# Designing a nanobody against a stress-response A/B barrel protein

A lysine projects from a helix of the target, a stress-response A/B barrel domain-containing protein from Pseudomonadota. Near it lie a glutamate, small alanines and a loop carrying an arginine. The binder facing this site is a nanobody. Every structure and outcome here comes from computed models of the complex, not from measurement.

Target sequence: MIRHVVLIRFRSDMSEAQISAIFNELHELEGRLPGLRAITSGRSKSPEKMERGYMHGFVADFDDWDALQAYQDDLQHQNVGAKLVASAESGKEGILCFDIEVIDRAD

Starting nanobody: QVQLVESGGGLVRTGGSLRLSCAASGSTGIMMFAKWYRQAPGLQREWIATIFGDGDVFYASSVEGRFTGSRENEETVYLYLNNLEPEDTAVYYCEVLHEYDEDSYWGQGTQVTVSS

Predicted structure:
Amino acid sequence: MIRHVVLIRFRSDMSEAQISAIFNELHELEGRLPGLRAITSGRSKSPEKMERGYMHGFVADFDDWDALQAYQDDLQHQNVGAKLVASAESGKEGILCFDIEVIDRAD
Amino acid sequence: QVQLVESGGGLVRTGGSLRLSCAASGSTGIMMFAKWYRQAPGLQREWIATIFGDGDVFYASSVEGRFTGSRENEETVYLYLNNLEPEDTAVYYCEVLHEYDEDSYWGQGTQVTVSS
């Protein structure tokens, strides 16, 4: 399984309602893209307070790398990506992407 | 070379309406967004709306319900200013980002003056 982690520093003039609207568009991909398992999104409520301004984010889980590629090529996803860039502080510099292959630690 | 032109400003009475336009010429690629700002004398520039490539629009709370943004096509967006008040007097600017551009483009601004 591939876990796609995205953290965003939104501009201070963005409202929580506007941020939520962008994440709702992202959630519309669930059930449409083959191999996309789930998307979860939200605002940090971490008691450790180590967000470094990246107060919002989402996690998308994929069956494999081919599923992630299909997501990256999807036009609806690309439109959401443009909204994130437009709404992030410093554009792309306010967006952190982190992709991992999930390791099973059942032992 | 991309050139960005705002137009449609002018003098209008309180309660009046104007349509501003922002047109890009010489552009290639998809317009990722167009942002409208305004700046009154002695104040900082204020973000007022963002029009996205799919035509969706986010508004600042100060103008929501009175101003409407729309996308005409890949090169042109509008901002409809309704129920104008003297506090809306400002120079209105458009900022546009196209796909694959590292920097946005700005126009020279269009003056809106609202009289009592």
């Amino acid at each position: 399984m591939i876990r796609h982690v995205v953290l965003i520093r939104f501009r201070s003039d963005m409202s929580e309602a506007q941020i939520s609207a962008i994440f709702n568009e992202l959630h519309e991909l669930e059930g449409r893209l083959p191999g996309l398992r789930a998307i979860t999104s939200g605002r940090s409520k971490s008691p450790e307070k180590m967000e470094r301004g990246y107060m919002h984010g989402f996690v998308a889980d994929f069956d494999d790398w081919d599923a992630l590629q299909a997501y990256q090529d999807d036009l609806q996803h690309q439109n959401v990506g443009a909204k994130l860039v437009a709404s992030a502080e410093s554009g792309k510099e306010g967006i952190l992407c982190f992709d991992i292959e999930v390791i099973d630690r059942a032992d | 070379q991309v050139q960005l032109v705002e137009s449609g400003g002018g003098l209008v009475r309180t309660g009046g309406s104007l349509r501003l336009s922002c047109a890009a010429s010489g552009s290639t690629g998809i317009m990722m967004f167009a942002k409208w700002y305004r700046q009154a004398p002695g104040l900082q520039r204020e973000w007022i709306a963002t029009i996205f490539g799919d035509g969706d629009v986010f508004y600042a709370s100060s103008v929501e319900g009175r101003f409407t943004g729309s996308r005409e096509n890949e090169e042109t967006v509008y901002l409809y200013l309704n129920n104008l008040e003297p506090e809306d007097t400002a120079v209105y600017y458009c900022e546009v980002l196209h796909e694959y551009d590292e920097d946005s483009y700005w126009g020279q601004g269009t003056q809106v003056t609202v009289s009592s």

Numbering runs sequentially along each chain, with no antibody scheme. Changes are always in the nanobody, and each mutant is compared with the working design, the best so far.

At the start, binder Met32 lies against target Ala82, while Phe33, Lys35 and Phe52 gather around target Ala86. Binder Asp54 and Asp56 form salt bridges to target Lys83. Phe58 covers target Met14, Gln18, Ala21 and Ile22, and framework Trp47 meets target Asp13.

## Leu97 to Phe, Glu99 to Met, Glu102 to Asp

Q: What follows from these CDR3 changes?

A: The mutant ranks far lower. None of the original residues has a steady target contact, yet the complex can no longer be modelled reliably. The contacts do not explain why.

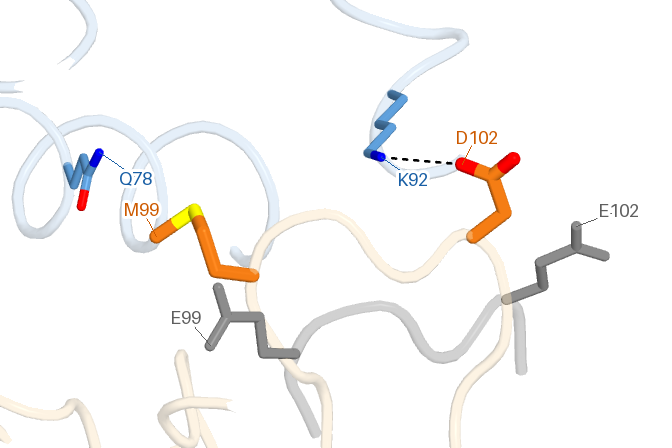
Glu99 to Met and Glu102 to Asp near target Gln78 and Lys92, with old side chains gray, new ones orange and target residues blue. The close-ups each come from a single predicted structure, whose polar contacts are dashed; the text follows the consensus of the predictions, so the two can differ.

## Lys35 to Ser

Q: How does a small, neutral residue fare at this CDR1 position?

A: It ranks higher and becomes the working design. Lys35 rests on target Ala86 and hydrogen-bonds to its backbone, but sits near the like-charged target Arg11. Serine makes no steady contact, so relief from repulsion may outweigh what is lost.

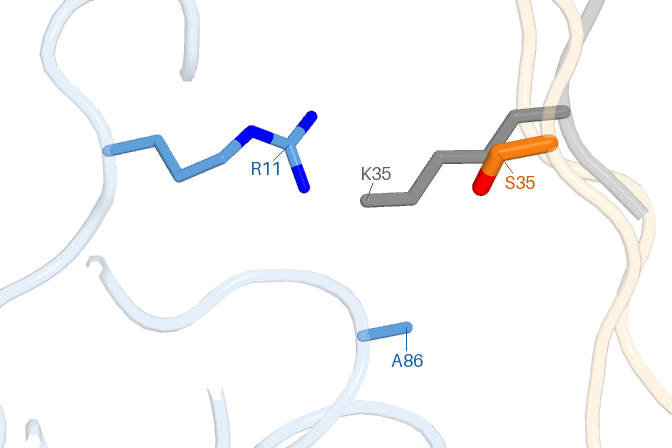
Lys35 to Ser, with target Arg11 and Ala86.

## Phe33 to Tyr, Thr50 to Gln, Phe52 to Tyr

Q: What do larger polar groups do in CDR1 and CDR2?

A: They are strongly disfavored by the calculation, which finds no dependable pose. Both phenylalanines lie on target Ala86, Phe52 also touches target Lys83, and Thr50 grazes Ala86. Hydroxyls may suit this nonpolar patch poorly, though the glutamine could also be responsible.

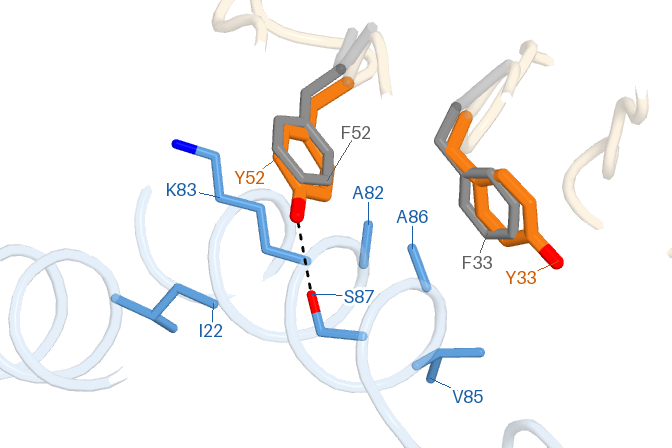
Phe52 to Tyr and Phe33 to Tyr, with target Ile22, Ala82, Lys83, Val85, Ala86 and Ser87.

## Met31 to Ile

Q: What does a branched side chain do here in CDR1?

A: The mutant ranks about the same and is not kept. Neither residue steadily touches the target.

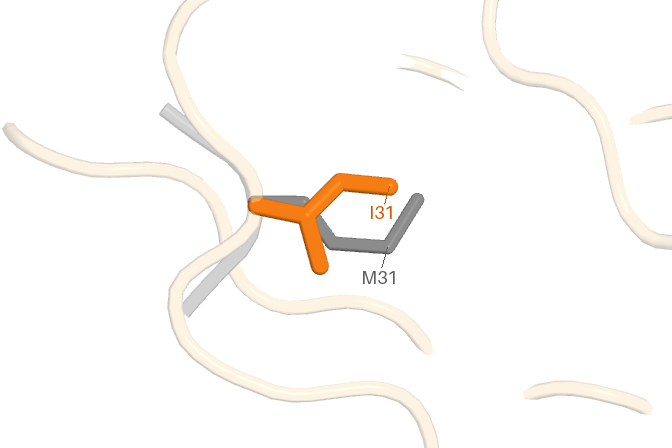
Met31 to Ile, with no target residue close enough to draw.

## Asp56 to Asn

Q: What happens when this CDR2 acid becomes an amide?

A: The mutant is expected to be a much weaker binder. Asp56 pairs with target Lys83, despite nearby target Glu25. With asparagine the nanobody docks differently, and the residue only brushes target Arg11. The salt bridge probably helps fix the binder's orientation.

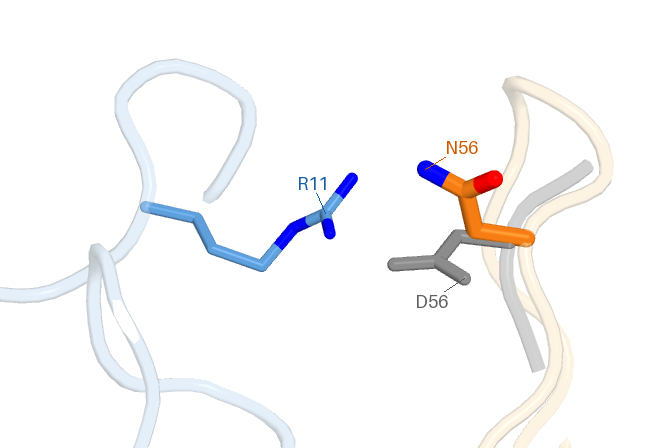
Asp56 to Asn, with target Arg11 and the old binder laid onto the new pose.

## Asp103 to Glu

Q: How does a longer acid fare in CDR3?

A: It is predicted to be tolerated, with no real gain, and is not kept. Neither acid has a steady target partner.

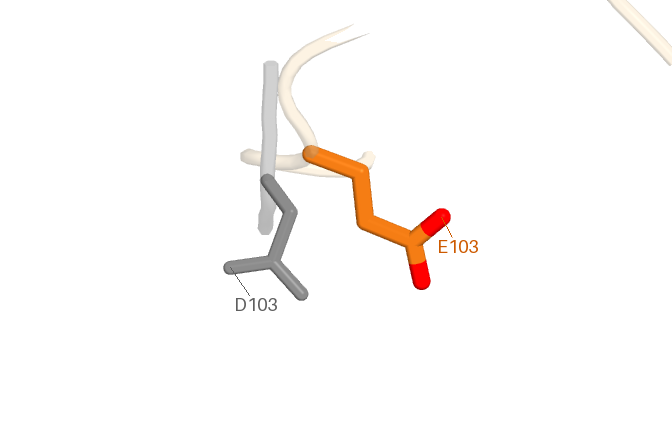
Asp103 to Glu, with no target residue close enough to draw.

## Met32 to Gln, Ser35 to Lys, Glu99 to Lys

Q: What comes of a glutamine and two lysines across CDR1 and CDR3?

A: The mutant ranks better, and all three changes enter the working design. Gln32 lies against target Ala82, as methionine does. Lys35 regains its Ala86 contacts and its proximity to target Arg11, while position 99 now lightly touches target Gln78. Since serine alone outranks Lys35 earlier, the gain may come from the other changes or the combination.

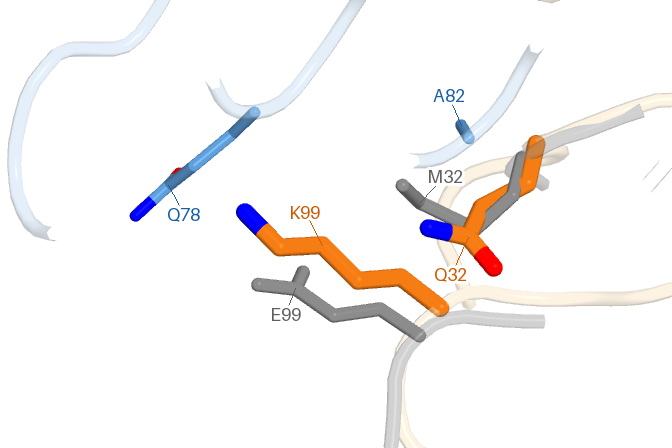
Met32 to Gln and Glu99 to Lys, with target Gln78 and Ala82.

## Ile30 to Phe

Q: What does an aromatic ring do at this CDR1 position?

A: The ranking is essentially unchanged, so Ile30 stays. Neither side chain engages the target.

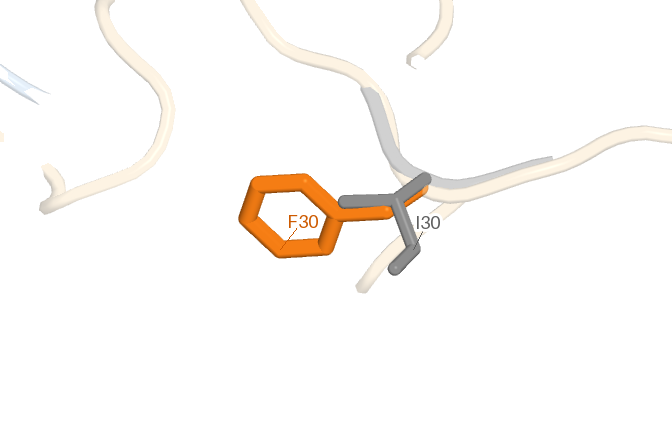
Ile30 to Phe, with no target residue close enough to draw.

## Gln32 to Leu, Asp54 to Asn, Tyr59 to Ser

Q: How do these CDR1 and CDR2 changes compare?

A: Together they rank worse. Leu32 still meets target Ala82, and Ser59 keeps the backbone hydrogen bond to target Gln18. In the working design, Asp54 forms a salt bridge to target Lys83 and hydrogen-bonds to target Asn79, whereas Asn54 only skims these and target Glu25. Binder Asp56 settles against Lys83, apparently without compensating. The lost charge is the likeliest cause, though it is not isolated.

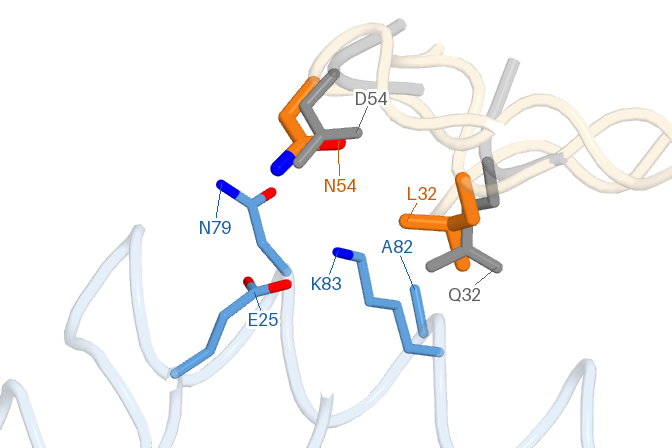
Asp54 to Asn and Gln32 to Leu, with target Glu25, Asn79, Ala82 and Lys83.

## Phe33 to Ile, Phe52 to Leu, Glu102 to Ser

Q: What if two rings become aliphatic and a CDR3 acid becomes serine?

A: This is predicted to be very damaging, and the binder's placement becomes uncertain. Glu102 has no steady contact to lose, but both rings cover target Ala86. Hydrophobicity alone may not replace their broad, flat shape.

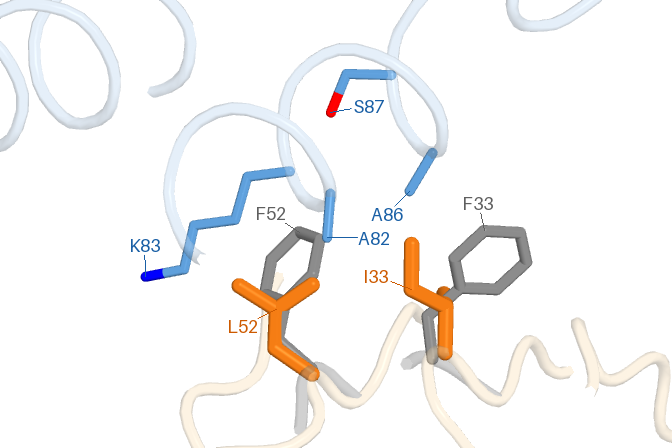
Phe33 to Ile and Phe52 to Leu, laid onto the earlier pose, with target Ala82, Lys83, Ala86 and Ser87.

## Lys35 to Arg, Phe52 to Tyr, Asp54 to Ser

Q: How does this set in CDR1 and CDR2 fare?

A: It ranks far lower, with no trustworthy pose. Arginine would bring a bulkier positive group near target Arg11, tyrosine adds a hydroxyl by target Ala86, and serine cannot form the Lys83 salt bridge. Any of these could contribute.

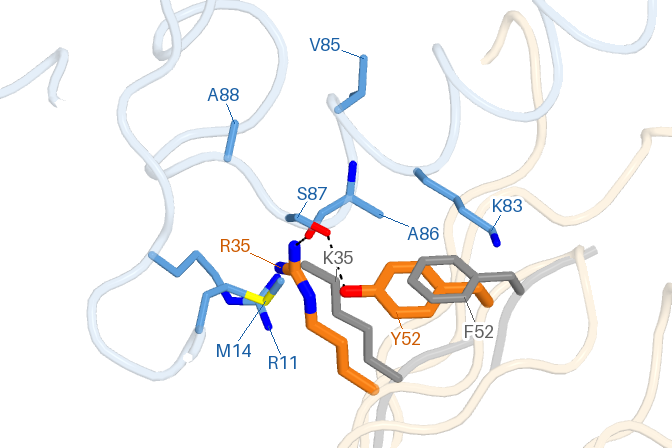
Phe52 to Tyr and Lys35 to Arg, with target Arg11, Met14, Lys83 and Val85 through Ala88.

## Gly29 to Val, Leu97 to Phe, Asp103 to Glu

Q: What do larger side chains do in CDR1 and CDR3?

A: The calculation favors them, and all three join the working design. Positions 29 and 103 still make no steady contact. Phe97 reaches just far enough to graze target Val85, and the unchanged binder Glu102 gains a salt bridge to target Lys92. CDR3 may sit differently, but no single change can be credited. Phe97, also present in the first mutant, is evidently acceptable in this setting.

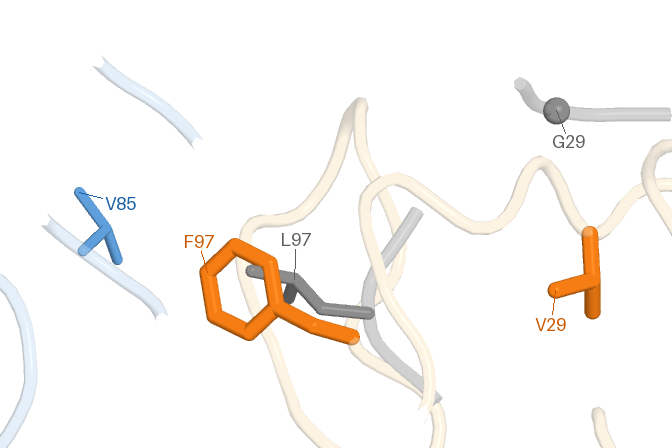
Leu97 to Phe and Gly29 to Val, with target Val85.

## Phe52 to Glu, Phe58 to Asn, Tyr59 to Asn

Q: What happens when CDR2 trades aromatic residues for smaller polar ones?

A: A far weaker binder is expected, and no convincing pose emerges. Phe52 covers target Lys83 and Ala86, Phe58 covers target Met14, Gln18 and Ile22, and Tyr59 bonds to Gln18 through its backbone. Polar replacements probably leave the nonpolar surfaces poorly covered.

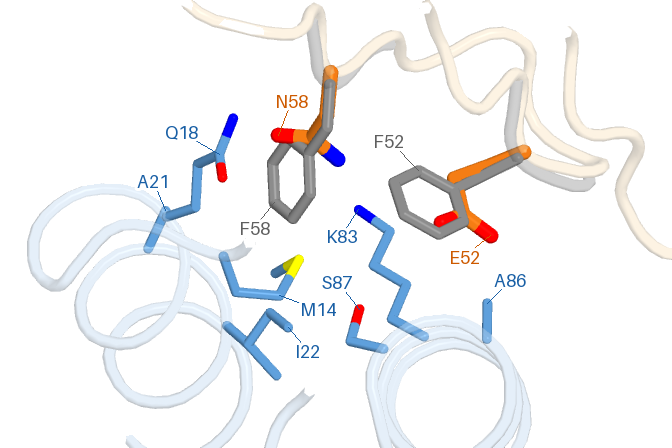
Phe58 to Asn and Phe52 to Glu, laid onto the earlier pose, with target Met14, Gln18, Ala21, Ile22, Lys83, Ala86 and Ser87.

## Thr28 to Asn, Ile30 to Phe, His98 to Asn

Q: What is the effect of these CDR1 and CDR3 changes?

A: The mutant ranks level with the working design, which stays. These positions lack steady target contacts before and after.

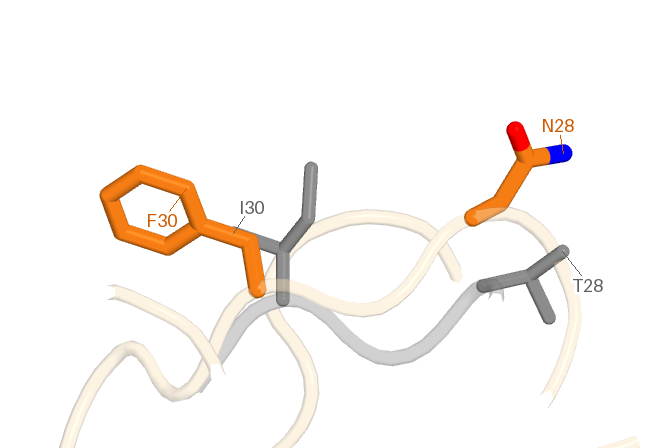
Thr28 to Asn and Ile30 to Phe, with no target residue close enough to draw.

## Met31 to Ile

Q: How does this change fare in the present working design?

A: This time it ranks lower. Neither residue holds a target contact, so contacts offer no explanation. A change that is neutral in one background need not be neutral in another.

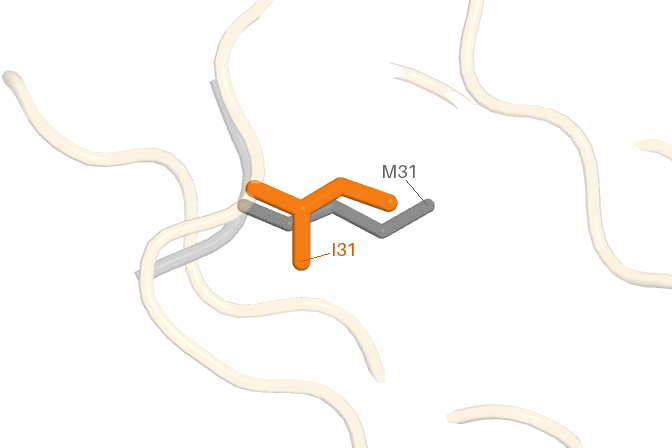
Met31 to Ile, with no target residue close enough to draw.

## Lys35 to Phe, Phe52 to Glu, Tyr59 to His

Q: What if CDR1 gains a ring while CDR2 gains an acid and a histidine?

A: The mutant ranks far worse and docks differently. Phe35 lies on target Lys83 and Ala86, without the lysine's hydrogen bond. Glu52 only brushes target Val85 and Ala86, and His59 loses the bond to target Gln18. The new ring apparently cannot offset these losses.

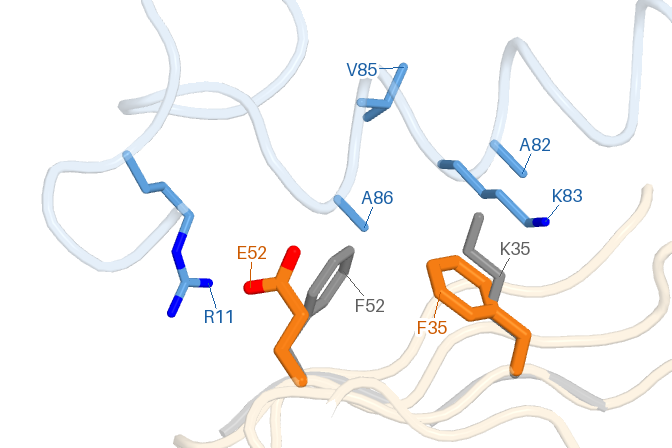
Lys35 to Phe and Phe52 to Glu, with target Arg11, Ala82, Lys83, Val85 and Ala86, and the old binder laid onto the new pose.

## Phe33 to Pro, Asp54 to Trp, Phe58 to Asp

Q: What comes of redistributing rings and charge in CDR1 and CDR2?

A: The result is heavily disfavored, with no reliable complex predicted. Phe33's cover of target Val85 and Ala86 goes, as does Asp54's charge beside target Lys83. An acid would also face target Met14 and Ile22. Each is a plausible liability.

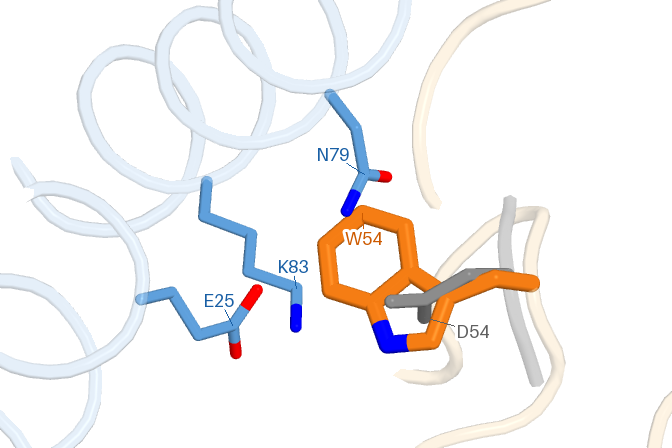
Asp54 to Trp, laid onto the earlier pose, with target Glu25, Asn79 and Lys83.

## Lys35 to His, Asp54 to Glu, Tyr59 to Phe

Q: How do these chemically related replacements fare?

A: They rank far lower, leaving the pose unresolved. Histidine may not reach the backbone of target Ala86, and glutamate may be too long for Asp54's fit against target Asn79 and Lys83. Phe59 could in principle keep a backbone bond to target Gln18. Their separate effects are unknown.

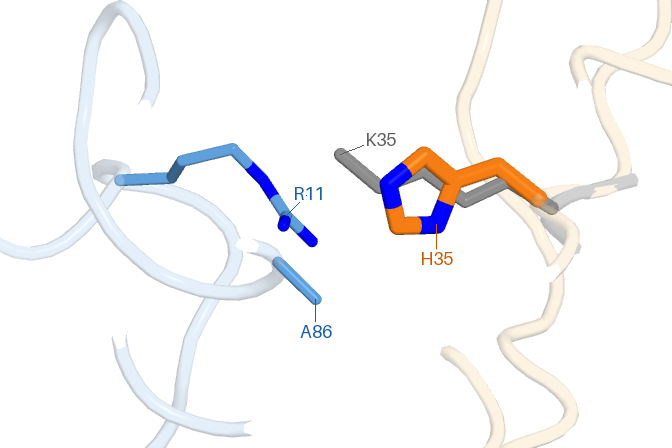
Lys35 to His, laid onto the earlier pose, with target Arg11 and Ala86.

## The final design

The best design carries Gly29 to Val, Met32 to Gln, Leu97 to Phe, Glu99 to Lys and Asp103 to Glu. It ranks far higher than the start, and its interface is predicted with confidence.

Final nanobody: QVQLVESGGGLVRTGGSLRLSCAASGSTVIMQFAKWYRQAPGLQREWIATIFGDGDVFYASSVEGRFTGSRENEETVYLYLNNLEPEDTAVYYCEVFHKYDEESYWGQGTQVTVSS

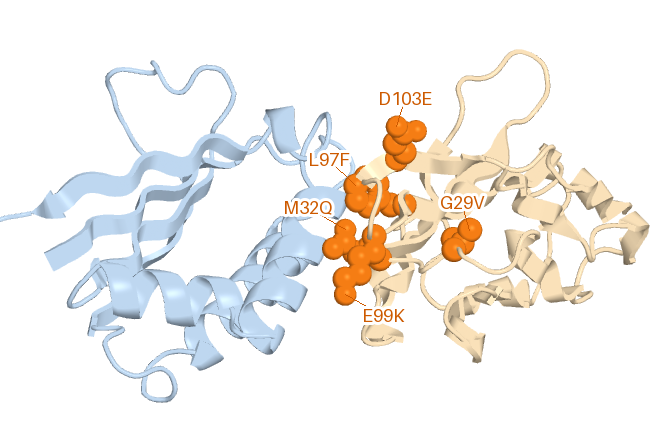
The final complex, with the target pale blue, the binder pale orange and side chains that differ from the start as orange spheres.

## What this target wants

The predictions favor aspartates at binder positions 54 and 56, paired with target Lys83, with the clearest evidence for Asp56. They favor phenylalanines at 33 and 52 over the patch around target Ala86, and at 58 over target Met14, Gln18 and Ile22, although these rings are only ever replaced alongside other changes.

Around this core, binder Gln32 meets target Ala82, Trp47 meets target Asp13, the backbone of Tyr59 bonds to target Gln18, and Glu102 pairs with target Lys92. Position 35 is a trade-off: lysine bonds to target Ala86 but faces Arg11, and serine is favored in the one direct comparison.

The calculations argue against neutralizing the aspartates or making the phenylalanines smaller or more polar. The gains come from around the core while the core itself stays intact, and even changes with no target contact need checking in each new background.